Tuning a nanobody against a DUF4143 domain-containing protein

The starting design is a nanobody (VHH) that uses all three CDRs to cover a largely hydrophobic surface on a DUF4143 domain-containing protein from Actinomycetes. The target sequence may be just one domain of that protein. Every structure and binding effect here is computed, and however believable, none has been measured.

Target: MDVILENRQRQVVAIEVKAASTVRSDDFTGLRRVADRLGDDLIAGIVLYTGTSTLPFGDRMRAVPVSALWQL

Starting nanobody: QVQLVESGGGVVQPGRSLRLSCAASGSTSLILIMGWYRQAPGKQRELVASIFTPVSITNYADSVKGRFTISRDNSKNTMYLQMNSLKPEDTAVYYCYARKLSAGFEGLSSGENYWGQGTQVTVSS

Folding the sequences together gives this model.
């Protein structure tokens, strides 16, 4: 787990970073454990990767291109 | 609040190098993106380089790839831009920037952005 963000409403985003252009469901194992502990407080589990597309990986879990950080 | 102070600008001949520094102070937690923009007279401010600080993932404008390197000193709240093989078109005011990230309605969102006052870089014969 590389980053945890929490706002004033106890909404949490958890982020892992993978230095690869592909992602697998196994890359979300740690994020899913955080989701189990936090329940609805976790609003997103994100793997940042070097690919080009945002890809869903189940409930509240997605792979997001690291390039999206530059466009926020 | 966060304060950013740039240093290292100056006047140099083409082909030479400069190293810019940006010192961050204040409430620096959750600043996860730092970097450099530049602005030449009469032009819009443009991205030069940025870094995602937790794991040092970097991004560069095409015009500076291979010549400029962004880095951060883990023991200091200081970011650097090493500028090699400088060209007249690199002439600009260089601004350090920092961005907080936050949890938002649909996940990750941008929080506050912070800017330094700028340091002049002039590349001229």
């Amino acid at each position: 787990m590389d980053v945890i963000l929490e706002n004033r409403q106890r909404q949490v985003v958890a982020i892992e970073v993978k230095a690869a252009s592909t992602v697998r469901s196994d890359d979300f194992t740690g994020l899913r454990r955080v989701a189990d502990r936090l329940g609805d407080d976790l609003i997103a589990g994100i793997v940042l990767y070097t690919g080009t597309s945002t890809l869903p990986f189940g409930d509240r879990m997605r792979a997001v291109p690291v390039s999206a950080l530059w466009q926020l | 609040q966060v304060q950013l102070v740039e240093s290292g600008g100056g006047v140099v001949q083409p082909g030479r190098s400069l190293r810019l520094s940006c010192a961050a102070s204040g409430s620096t937690s959750l600043i996860l993106i730092m970097g450099w923009y530049r602005q030449a007279p009469g032009k819009q401010r443009e991205l030069v380089a940025s870094i995602f600080t937790p794991v040092s993932i970097t991004n560069y404008a095409d015009s500076v790839k291979g010549r400029f390197t962004i880095s951060r000193d883990n023991s200091k709240n200081t970011m650097y831009l090493q500028m090699n093989s400088l060209k007249p078109e690199d002439t600009a005011v260089y601004y350090c920037y920092a961005r907080k990230l936050s949890a938002g309605f649909e996940g990750l969102s941008s929080g506050e952005n912070y800017w330094g006052q700028g340091t002049q870089v002039t590349v001229s014969s």

Numbering runs sequentially along each chain, without an antibody scheme. The binder's I33 in CDR1 and S50, F52, I57 and N59 in CDR2 gather around a target helix carrying V66, L69 and W70. The binder's L30, P54 and V55 rest on the target's strands, at L5, V3 and V17 respectively. CDR3 reaches across the strands and over to the target's C-terminal end, making several hydrogen bonds to its backbone. Each round is compared with the parent, meaning the best design so far.

Round 1 substitutes P to S at position 54, and predicted binding is far weaker. The CDR2 proline packs against the target's V3, whereas the serine variant has no reliable pose. Serine is polar and more flexible, so it probably gives up both a greasy contact and some control of the loop's shape.

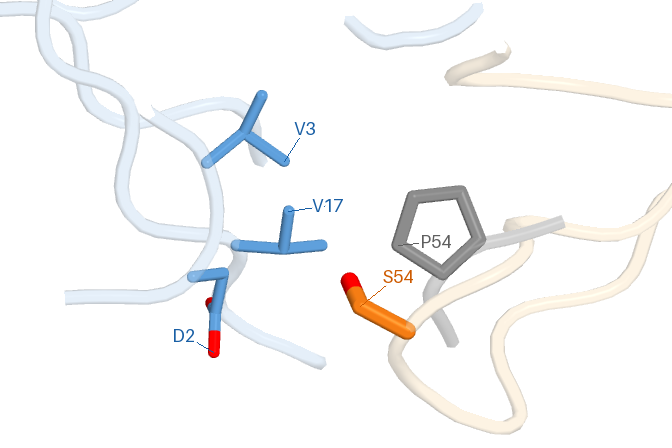
P to S at position 54 near the target's D2, V3 and V17, with the old side chain gray, the new one orange and target residues blue. In every panel, a dashed line is a polar contact in that particular model; the text counts only contacts that most of the models share.

Round 2 combines S to R at position 50 with F to Y at position 52, and ranks much worse. In the parent, both residues lie against the target's W70, and the phenylalanine also meets L48 and L69. The variant cannot be placed with confidence. A bulky charge or an added hydroxyl could each disturb this nonpolar patch, but their effects cannot be separated.

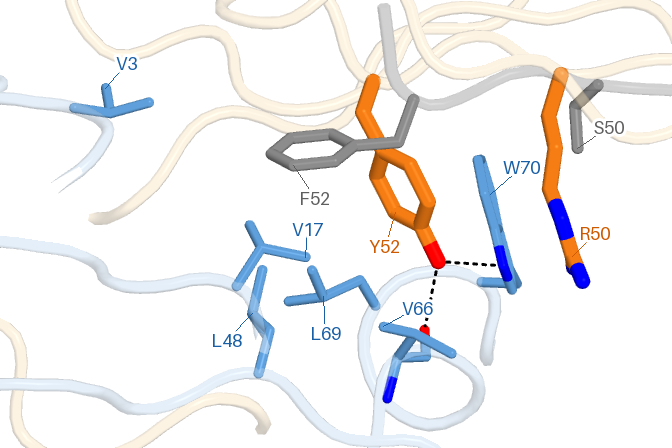
S to R at position 50 and F to Y at position 52, with the target's L48, L69 and W70.

Round 3 makes R to Y at position 99, which is expected to hurt badly. This CDR3 arginine hydrogen-bonds to the backbone of the target's L69 and L72 and leans on L72. With tyrosine, no dependable pose emerges. Arginine can donate to several carbonyls from the end of a flexible chain, something a rigid ring with one hydroxyl is unlikely to reproduce.

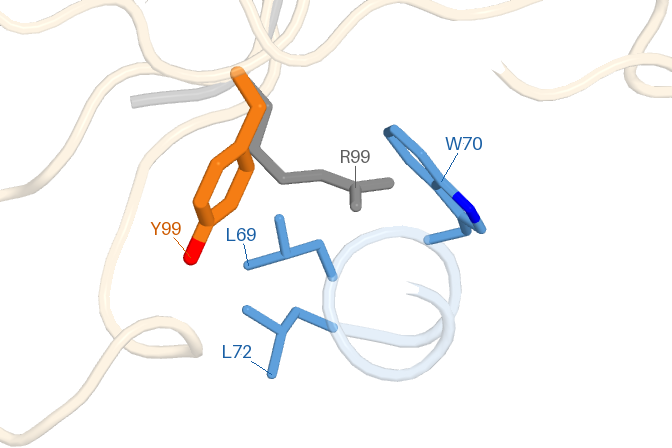
R to Y at position 99, laid onto the parent's pose, with the target's L69, W70 and L72.

Round 4 has L to I at position 108, and predicted binding is essentially unchanged. The CDR3 side chain trades contact with the target's I15 for I46, apparently one hydrophobic partner for an equivalent one. The starting design remains the parent.

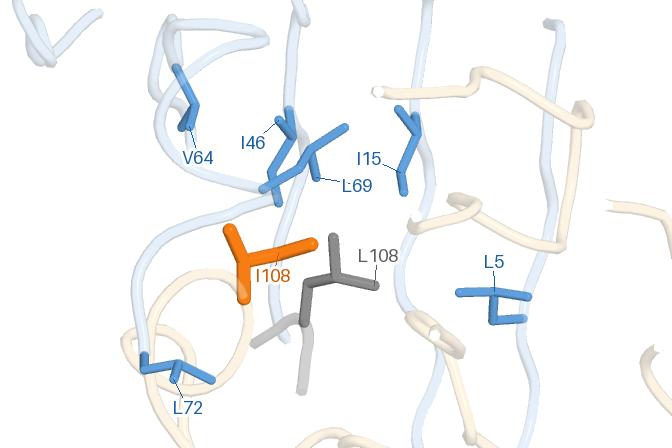
L to I at position 108, with the target's I15 and I46 among the surrounding residues.

Round 5 brings L to V at position 30, F to W at position 52 and G to M at position 104. The modelled interface deteriorates sharply. In the parent, the leucine rests on the target's L5, the phenylalanine sits among L48, L69 and W70, and the glycine just brushes Q11 and I43. The variant's placement is uncertain. Tryptophan may be too large for that site, though either other substitution could be responsible.

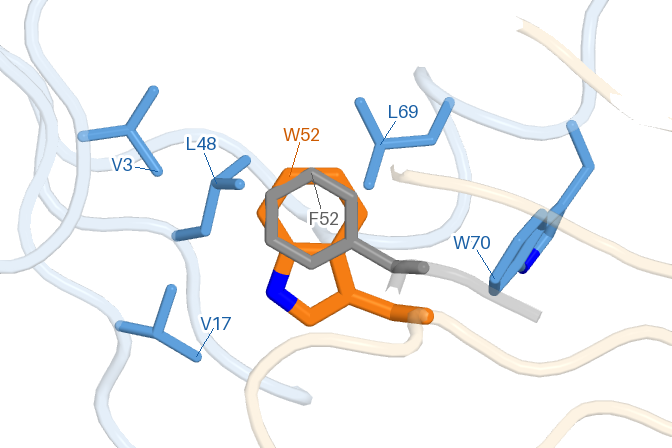
F to W at position 52, with the target's L48, L69 and W70.

Round 6 tests F to R at position 52 alone, and predicted binding is greatly reduced. The ring's packing against the target's L48, L69 and W70 gives way to no convincing pose at all. The likely cause is a charge placed among hydrophobic side chains, where it would lose water without gaining a partner.

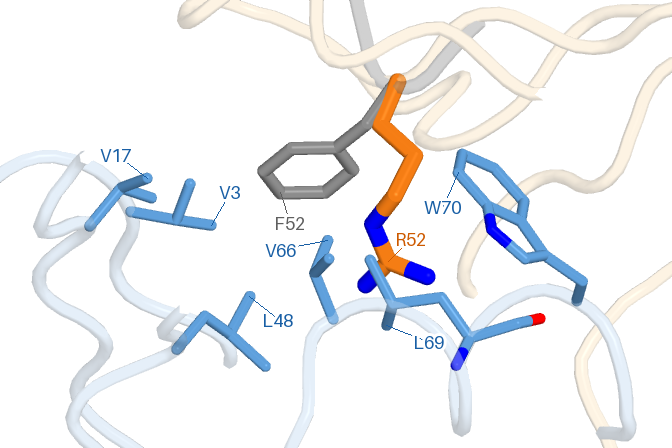
F to R at position 52, laid onto the parent's pose, with the target's L48, L69 and W70.

Round 7 joins N to R at position 59, L to P at position 101 and G to Q at position 104, and ranks worse. The asparagine lies against the target's W70, while the leucine and glycine only graze the target. The variant does not settle into a clear pose. Adding proline and removing glycine could both reshape CDR3, but the blame cannot be assigned.

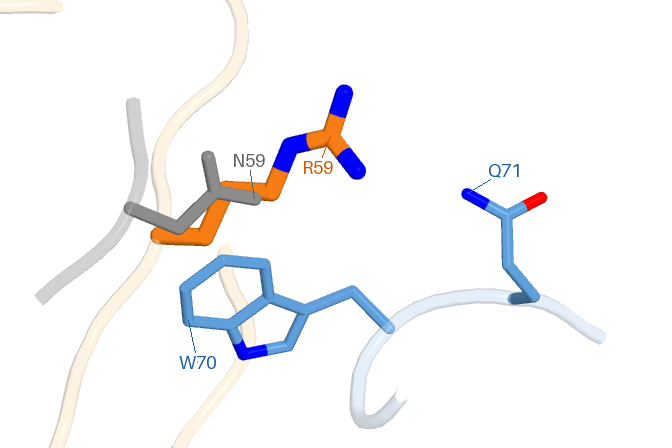
N to R at position 59, with the target's W70 and Q71.

Round 8 pairs I to V at position 33 with S to W at position 102, and predicted binding is stronger. The shorter valine keeps the target's W70 but lets go of L69. The serine only skims the target's L5, and the tryptophan finds no consistent partner. Elsewhere, the binder's I57 gains contact with the target's V17. These contacts do not really explain the gain, and neither substitution can be credited alone. Both carry forward into the new parent.

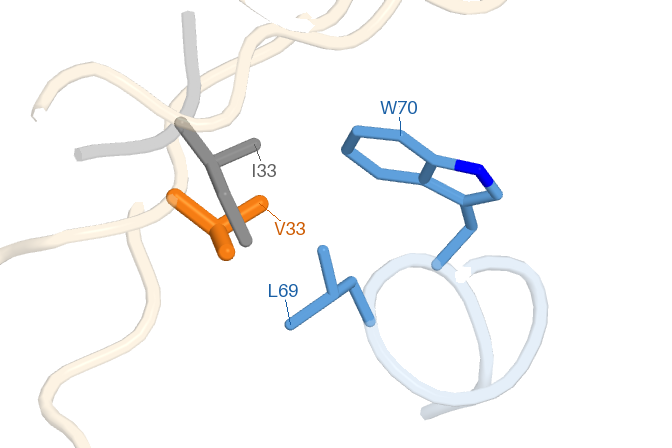
I to V at position 33, with the target's L69 and W70.

Round 9 substitutes R to F at position 99, and predicted binding is much weaker. In this parent the arginine bonds to the backbone of the target's L69 and Q71. Phenylalanine has no side-chain donor, and the variant has no trustworthy pose. As with tyrosine, losing those hydrogen bonds is the likely explanation.

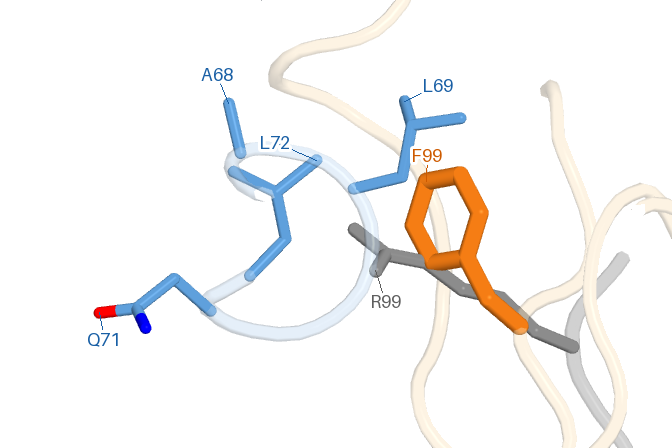
R to F at position 99, with the target's A68, L69, Q71 and L72.

Round 10 combines V to A at position 55, R to F at position 99 and S to E at position 110, and ranks far worse. The valine only lightly touches the target's D2 and V17, and the serine has no regular contact. The pose is again unresolved. Removing the arginine and its backbone bonds is enough to account for this, so little is learned about the other positions.

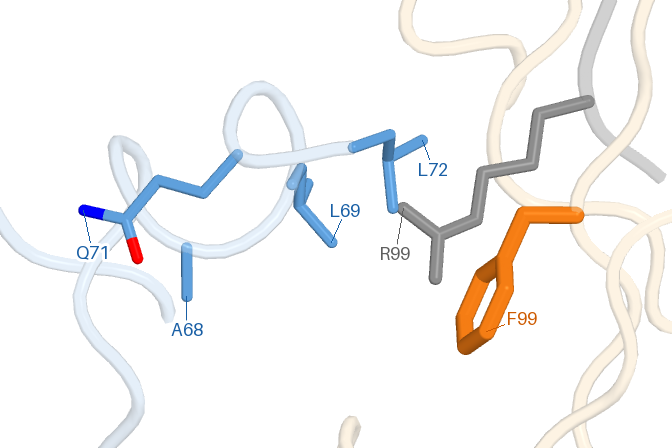
R to F at position 99, shown beside the target's L69 and Q71.

Round 11 makes L to I at position 32 along with R to F at position 99, and the modelled interface deteriorates severely. The parent's leucine packs on the target's L5, but the variant cannot be positioned reliably. Any effect of the isoleucine is probably masked by the missing arginine.

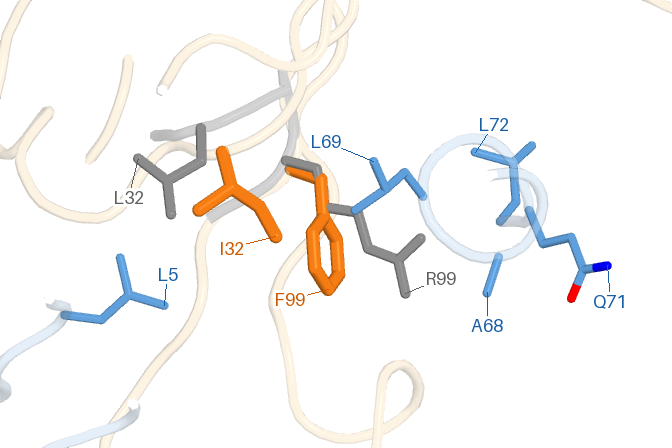
L to I at position 32 and R to F at position 99, laid onto the parent's pose, with the target's L5, L69 and Q71.

Round 12 has A to W at position 103, and predicted binding is improved. In this parent the alanine hardly reaches the target's V13 and I43, whereas tryptophan spreads over L5, V13, I15 and I46. The large ring appears to cover hydrophobic strand surface that a methyl group leaves open. The binder's R99 also picks up packing on the target's L72, and its L108 shifts from the target's I46 to A68. This design becomes the parent.

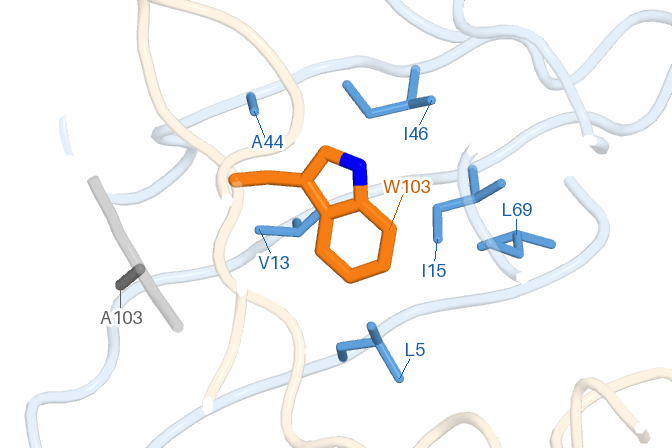
A to W at position 103, with the old binder laid onto the new pose beside the target's L5, V13, I15 and I46.

Round 13 tests S to T at position 109, and ranks about level. The serine has no stable contact, while threonine meets the target's A68. Meanwhile the binder's R99 stops packing on the target's L72, which may cancel the gain. The parent stays as it is.

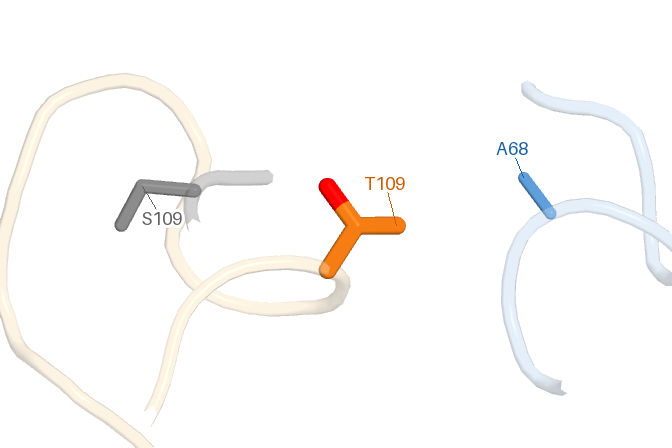
S to T at position 109, with the old binder laid onto the new pose beside the target's A68.

Round 14 brings R to F at position 99, W to A at position 103 and S to T at position 109. The combination is expected to hurt a great deal. It removes the arginine that bonds to the target's L69 and Q71 and the ring covering L5, V13, I15 and I46, and no credible pose remains. Both losses probably matter more than the threonine, which is neutral by itself.

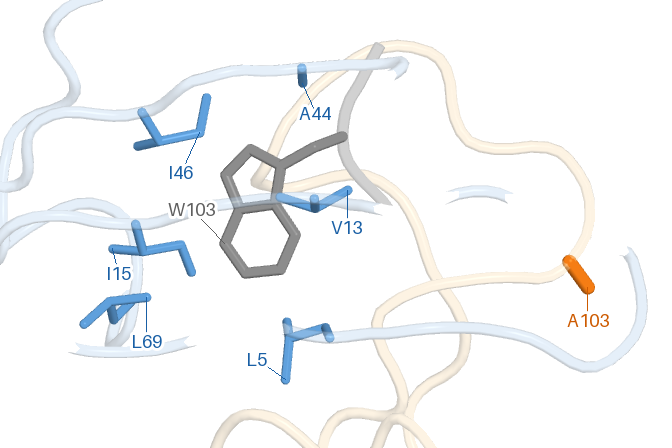
W to A at position 103, laid onto the parent's pose, with the target's L5, V13, I15 and I46.

Round 15 joins L to F at position 30, L to I at position 32 and S to T at position 109, and predicted binding is far stronger. Where the parent's L30 grazes the target's L5 and N7, phenylalanine lies against E6 and N7. Position 32 eases away from the target's L5, and the threonine again meets A68. The binder's L101 now packs on the target's L5, its W103 exchanges the target's I15 and I46 for E6 and N7, and its R99 loses packing on the target's L72.

Since the threonine alone changes little, the CDR1 pair plausibly drives a better fit along the target's L5 to N7 stretch, though no variant isolates either substitution. All three go into the new parent.

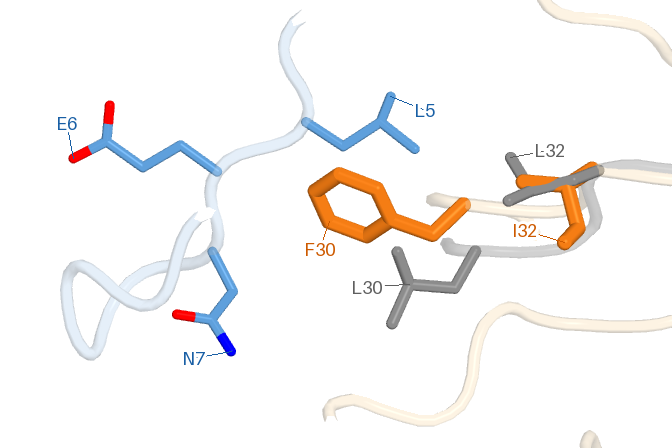
L to F at position 30 and L to I at position 32, with the target's L5, E6 and N7.

Round 16 pairs W to A at position 103 with F to Y at position 105, and predicted binding is sharply reduced. The tryptophan covers the target's L5 to N7 and Q11 to V13, while alanine only brushes Q11 and I43. The phenylalanine packs on the target's R60 and R62 and makes a backbone hydrogen bond to R62, whereas tyrosine sits on I43 and A44 without that bond. The binder's F30 gains the target's L5, evidently too little to compensate. Losing the tryptophan fits round 12 as a cause, but the tyrosine may contribute.

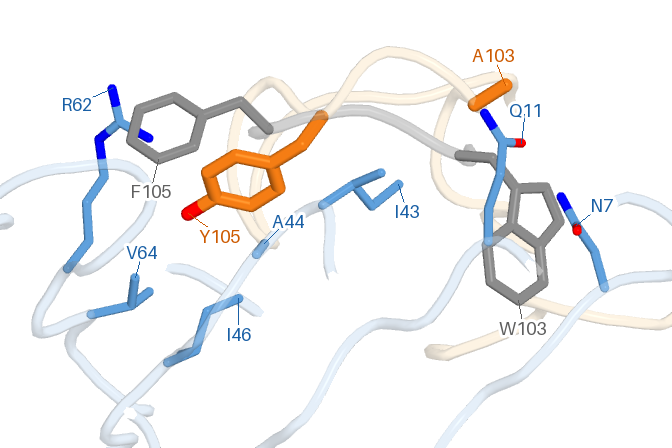
W to A at position 103 and F to Y at position 105, with the target's N7, Q11, I43, A44 and R62.

The best design overall comes from round 15. It ranks far better than the start and has a confidently predicted interface, carrying F30, I32, V33, W102, W103 and T109 as its substitutions.

Final nanobody: QVQLVESGGGVVQPGRSLRLSCAASGSTSFIIVMGWYRQAPGKQRELVASIFTPVSITNYADSVKGRFTISRDNSKNTMYLQMNSLKPEDTAVYYCYARKLWWGFEGLTSGENYWGQGTQVTVSS

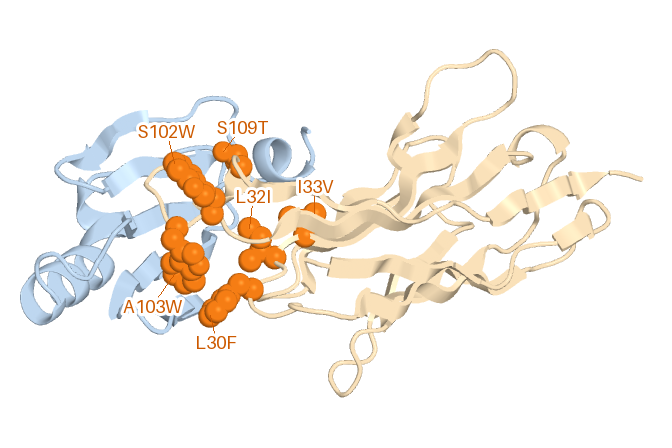
The final complex, with the target pale blue, the binder pale orange and side chains that differ from the start as orange spheres.

Against this target, the predictions favor broad hydrophobic coverage held by a few backbone hydrogen bonds. On the strands, they favor tryptophan at binder position 103 over the target's L5 and V13, proline at 54 against V3, and leucine or isoleucine at 108 near I15 and I46. Phenylalanine at binder positions 30 and 105 is part of the best arrangement, though neither is tested alone. At the target's helix, they favor phenylalanine at 52 against L48, L69 and W70, and arginine at 99 bonding to the backbone of L69 and Q71. They disfavor aromatic replacements for that arginine, arginine at 52, serine at 54 and a return to alanine at 103.